# Reshaping an antibody against a death-on-curing toxin

We started with an antibody Fv, its heavy chain (HC) and light chain (LC) modelled against a type II toxin-antitoxin system death-on-curing family toxin from Paracoccaceae.

Target: MILPDAATLRIFHDAQLKRFGGAPGLRDPGLLEAAVGRVHSALAYVEMDAVEAAAMLCHAVLKNHAFVDGNKRTAYGALVMVLAGNGLRLKAGDMEIADMILTAAGSQDGHDVIADWLRPRVDAR

Starting design: VH: EVQLVESGGGLVQPGGSLRLSCAASEFRIYIYIMSWVRQAPGKGLEWVSVISSSDSTNYADSVKGRFTISRDSSKNTLYLQMNSLRAEDTAVYYCARFRLFKGFAYWGQGTLVTVSS VL: DIQMTQPPSPLFASVGDRVTITCRASQSIGDLLAWYQQKPGKAPKLLIYKASNLQSGVPSRFSGSGSETEFTLTISSLQPDDFATYYCQQQYRGRYTFGQGTKVEIK

Numbering is sequential along each chain, and residues without an HC or LC label belong to the target. The antibody straddled the loop from V46 to D49. CDR-H1 reached over to R119 and the C-terminal strand, CDR-H3 lay against the helices carrying E52 and D116, and CDR-L3 met the helix end at Y45.

Every structure here, and every verdict on binding, was computed rather than measured. Each trial added mutations to the best design so far, which we call the reference.

## Trial 1

We began with HC Y30->A, HC I33->T and HC S52->A. HC Y30 had packed on L88 and A124, hydrogen-bonding to the latter's backbone. HC I33 had covered E47, M48 and D49, and HC S52 had grazed E47.

Predicted affinity fell sharply. No reliable pose emerged, so we could not assign blame, though trimming several side chains together may have removed too much support.

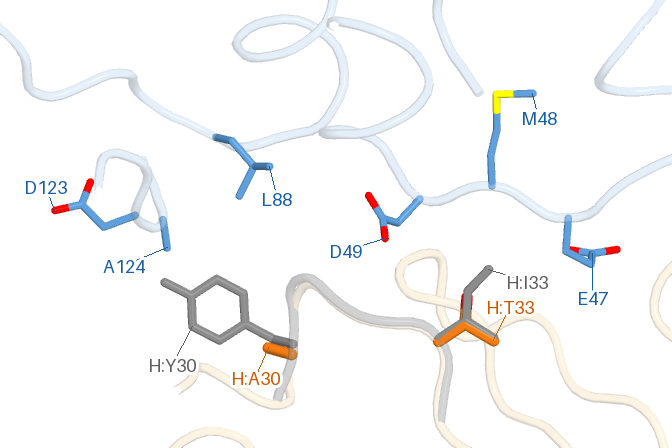
HC Y30->A and HC I33->T, overlaid on the earlier pose near E47, M48, L88 and A124, with old side chains gray, new ones orange and target residues blue. These views use one predicted model apiece and draw its polar contacts as dashes; the text follows the consensus of the predictions, so the two can differ.

## Trial 2

HC L100->S, in CDR-H3, replaced a leucine that touched V46, M48, E52 and H111.

With this mutation, binding was expected to strengthen, and the variant became the reference. Serine still packed on M48 and E52 and hydrogen-bonded to the E47 backbone, while HC F101 gained contact with M48. A smaller residue probably let the CDR settle more snugly.

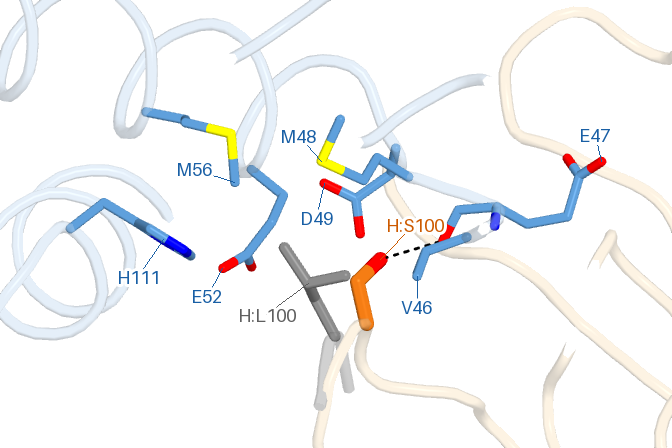
HC L100->S beside E47, M48 and E52.

## Trial 3

HC I33->V shortened a CDR-H1 side chain resting on E47 and M48.

Against the reference, the prediction was weaker binding. Valine only brushed E47 and D49, suggesting that isoleucine's extra carbon was needed to reach the loop.

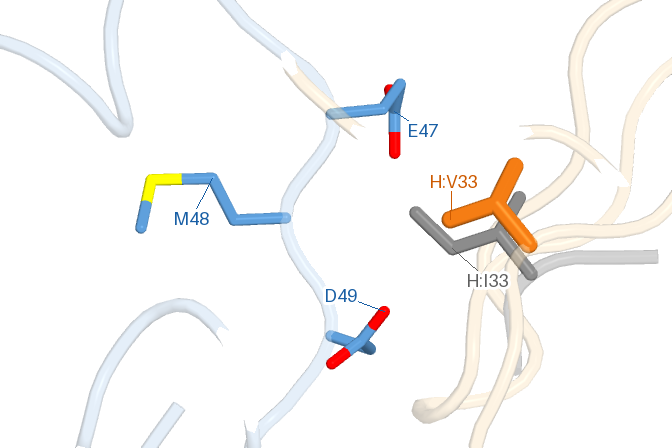
HC I33->V near E47, M48 and D49.

## Trial 4

HC Y32->F removed the hydroxyl from a CDR-H1 ring that lay against R119.

Predicted affinity went down. Phenylalanine still packed on R119, although HC F101 lost contact with H111. The contacts offered no clear account of why the hydroxyl mattered.

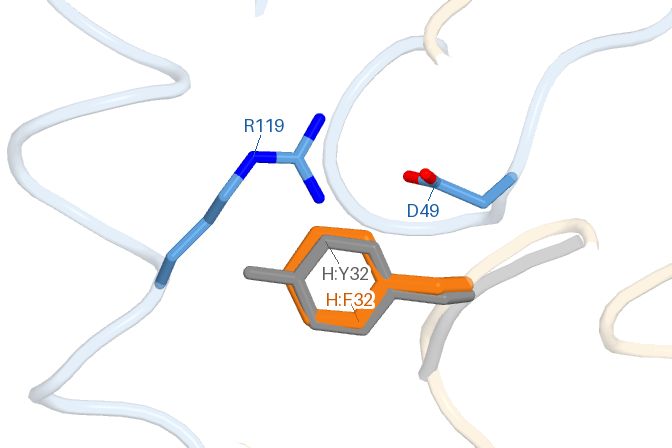
HC Y32->F with D49 and R119.

## Trial 5

In CDR-L3 we tried LC R93->N and LC G94->K. The arginine had packed on Y45 and shared a backbone hydrogen bond with it, while the glycine had hardly touched E47.

The pair was expected to tighten binding, and both were carried forward. LC N93 kept the backbone bond. LC K94 hydrogen-bonded to the backbones of L43 and Y45 and packed on V46 and E47, and HC R99 gained packing on E52. Lysine plausibly suited the exposed carbonyls at this helix end, but neither mutation was tested alone.

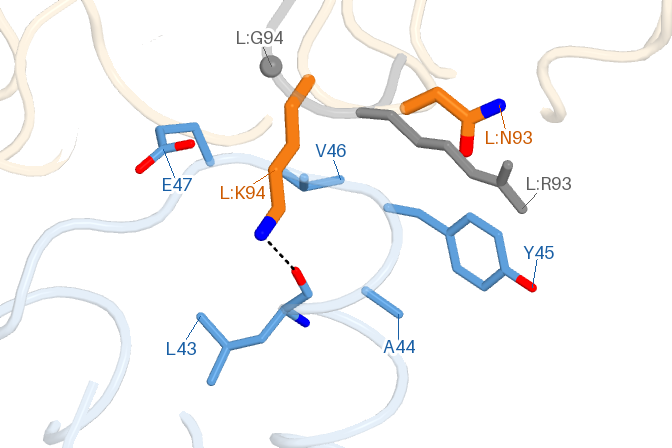
LC R93->N and LC G94->K along the stretch from L43 to E47.

## Trial 6

Next came HC I33->A, HC S53->F and LC Y92->M. The original residues had, respectively, packed on E47 and M48, hydrogen-bonded to the A50 backbone, and leaned on Y45.

Compared with the reference, modelled binding was far weaker. Alanine scarcely reached E47, phenylalanine exchanged the hydrogen bond for packing on M1 and D49, and methionine stayed on Y45. Either HC mutation could have been costly.

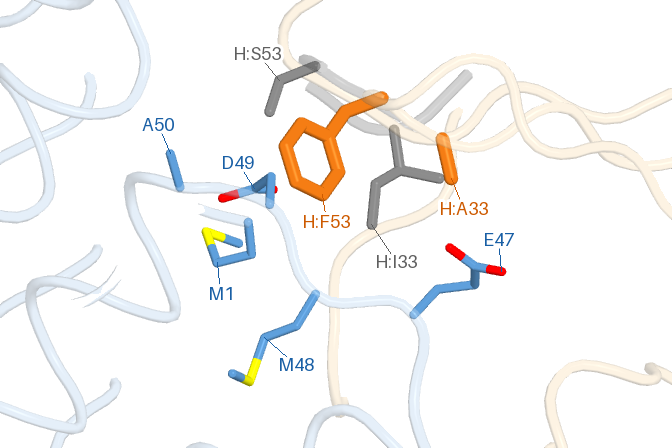
HC S53->F and HC I33->A near M1, E47, D49 and A50.

## Trial 7

We then combined HC Y30->I, HC S54->M and HC N58->R. The tyrosine had touched L88, D123 and A124, while the two CDR-H2 residues had made no lasting contact.

Predicted affinity rose, giving us a new reference. HC I30 barely reached A124, but HC M54 packed on N86, HC R58 formed a salt bridge with E47, and the HC I31 backbone regained a hydrogen bond to R119. Together these gains seemed to outweigh the lost tyrosine.

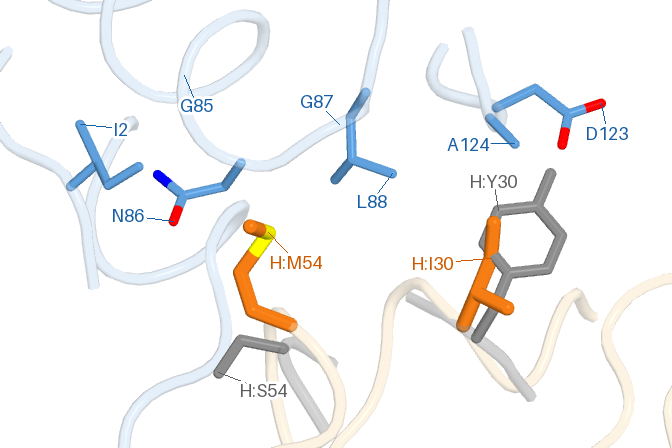
HC Y30->I and HC S54->M near N86, L88 and A124.

## Trial 8

This trial joined HC R28->N, HC R99->Y and LC Q91->F. HC R28 had formed a salt bridge with D123, and HC R99 with E52 and D116. LC Q91 had skimmed Y45 and V46.

With these applied, binding was expected to weaken. Both positions lost their salt bridges, HC I31 left R119, and HC S53 released A50, while LC F91 remained marginal. Removing positive charge opposite acidic residues was the likely cost.

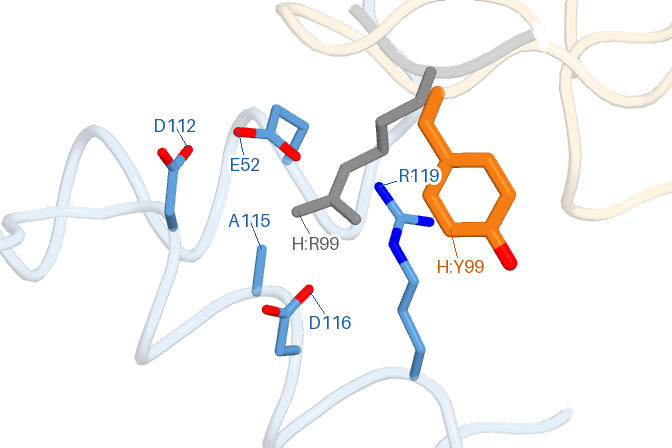
HC R99->Y among E52, D116 and R119.

## Trial 9

HC S56->R in CDR-H2 and LC R95->L in CDR-L3 replaced residues with no persistent target contact.

Set against the reference, predicted binding was about equivalent, so neither was kept. The arginine just brushed M1 and the leucine found no partner, as we might expect at the interface's edge.

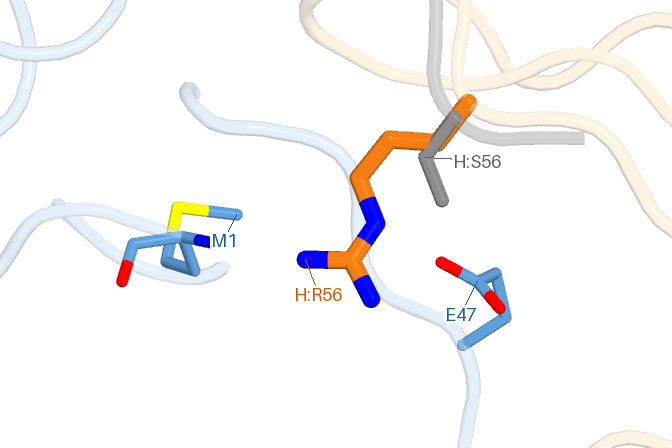
HC S56->R with M1 and E47.

## Trial 10

HC R99->Q neutralized the CDR-H3 arginine that paired with E52 and D116 while sitting close to the like-charged R119.

Predicted affinity dropped. Glutamine only grazed D116, and HC I31 slipped from R119 toward V122. Any relief from repulsion apparently failed to repay the lost salt bridges.

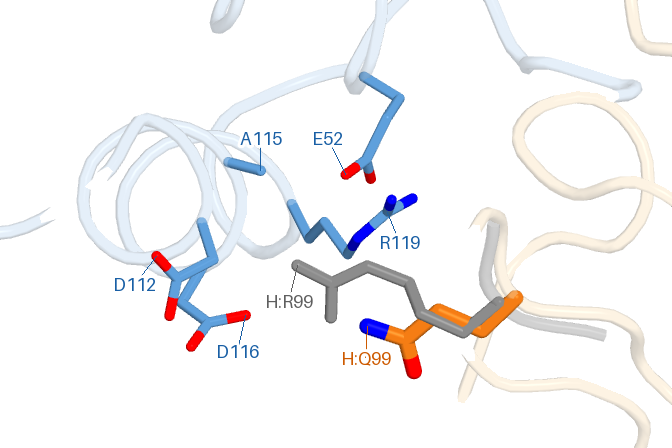
HC R99->Q near E52, D116 and R119.

## Trial 11

HC R99->Y, now alone, put a ring in place of that same bridge to E52 and D116.

Binding was expected to loosen. Tyrosine packed on R119, HC K102 paired with D116, and LC Y49 hydrogen-bonded to D112, but HC I31 and HC S53 lost their hydrogen bonds. Arginine seemed to hold the surrounding interface in register.

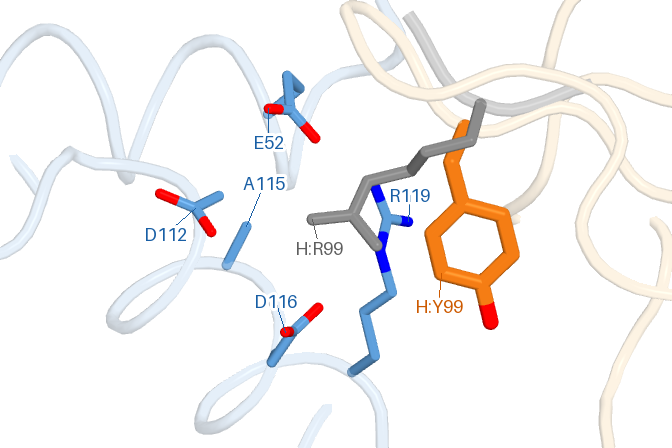
HC R99->Y with E52, D112, D116 and R119.

## Trial 12

LC R95->L, by itself, changed a residue that had no steady hold on the target.

Beside the reference, computed binding was much the same, and we kept arginine. Leucine made no stable contact either, so charge here appeared to matter little.

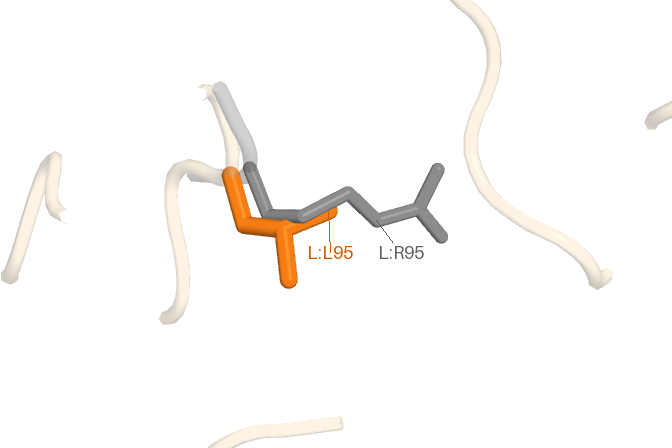
LC R95->L, with no target residue close enough to draw.

## Trial 13

HC I30->M and HC S53->L altered a glancing contact with A124 and the hydrogen bond to the A50 backbone.

Predicted affinity fell steeply. Methionine found no partner, and leucine packed on D49 and L88 without the hydrogen bond. HC M54 left N86, and LC N93 lost its bond to Y45. As in trial 6, bulk at HC position 53 was a suspect, though never isolated.

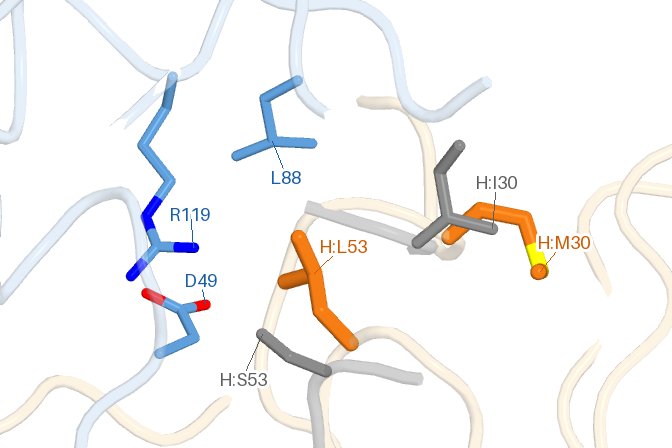
HC S53->L and HC I30->M near D49, L88 and R119, with the old binder laid onto the new pose.

## Trial 14

Here we made HC S100->A, HC A105->D and LC R95->L. Only the serine had engaged the target, through the E47 backbone, M48 and E52.

Binding was expected to stay roughly unchanged, and the reference stood. HC A100 lost the bond to E47 but kept the packing and bonded to E52 through its backbone, while the other two stayed clear. This suggested that small size mattered more than serine's hydroxyl.

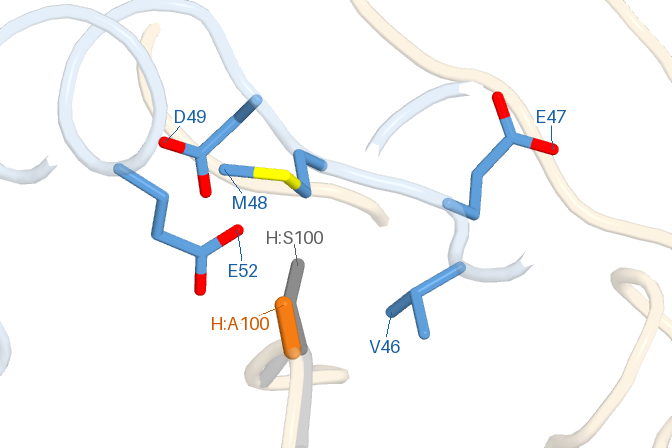
HC S100->A beside E47, M48 and E52.

## Trial 15

HC S56->R, alone this time, lengthened a serine with no regular partner.

Relative to the reference, predicted binding was comparable, and serine stayed. Arginine again only skimmed M1, so its charge probably had nothing to work with.

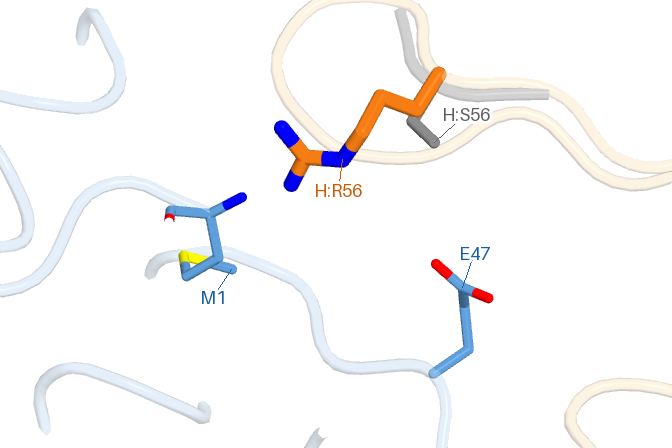
HC S56->R near M1 and E47.

## Trial 16

LC N93->M replaced a residue whose backbone hydrogen-bonded to that of Y45.

Predicted affinity held about level, so asparagine remained. Methionine preserved the bond and packed on Y45, while LC L32 lost contact there. The backbone seemed to do the work at this position.

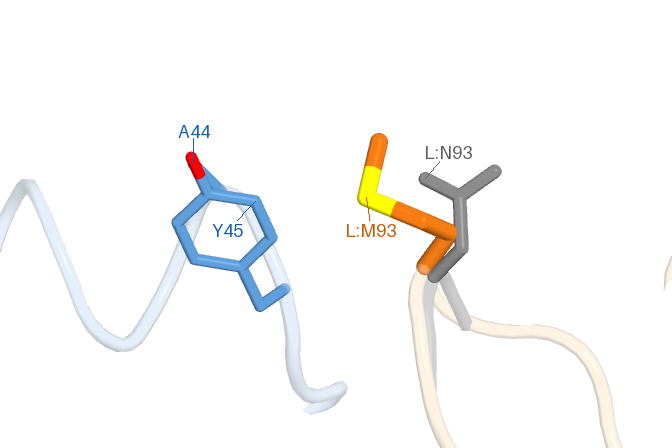
LC N93->M next to A44 and Y45.

## What this target wants

The best design came from trial 7 and carried HC Y30->I, HC S54->M, HC N58->R, HC L100->S, LC R93->N and LC G94->K. Its modelled interface was confident, and its predicted binding far exceeded that of the start.

Final design: VH: EVQLVESGGGLVQPGGSLRLSCAASEFRIIIYIMSWVRQAPGKGLEWVSVISSMDSTRYADSVKGRFTISRDSSKNTLYLQMNSLRAEDTAVYYCARFRSFKGFAYWGQGTLVTVSS VL: DIQMTQPPSPLFASVGDRVTITCRASQSIGDLLAWYQQKPGKAPKLLIYKASNLQSGVPSRFSGSGSETEFTLTISSLQPDDFATYYCQQQYNKRYTFGQGTKVEIK

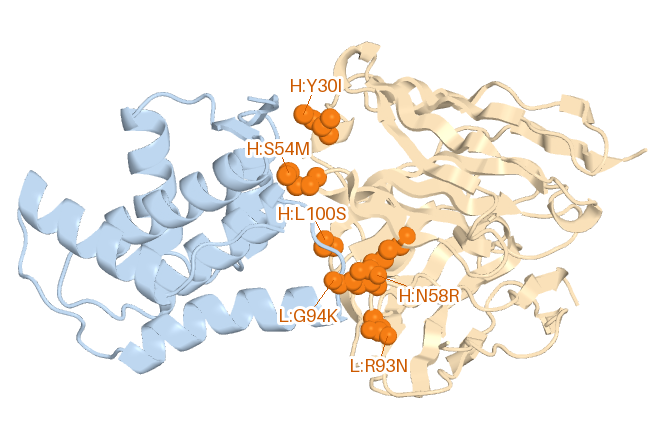
The final complex, with the target pale blue, the binder pale orange and side chains that differ from the start as orange spheres.

The predictions favored a close fit around Y45 through D49: isoleucine at HC 33, a small residue at HC 100 beside HC F101, and CDR-L3 backbone bonds to Y45. They also favored HC R99 between E52 and D116, and tyrosine at HC 32, which joined HC I31 against R119. LC K94 at the helix end, HC R58 opposite E47 and HC M54 on N86 belonged to favored combinations, with their individual worth untested.

The predictions argued against shortening HC I33, neutralizing HC R99 or removing the hydroxyl of HC Y32, and more tentatively against replacing HC S53 with a bulky hydrophobic residue. The mutations tried at HC 56, HC 105 and LC 95, away from the core, made little predicted difference.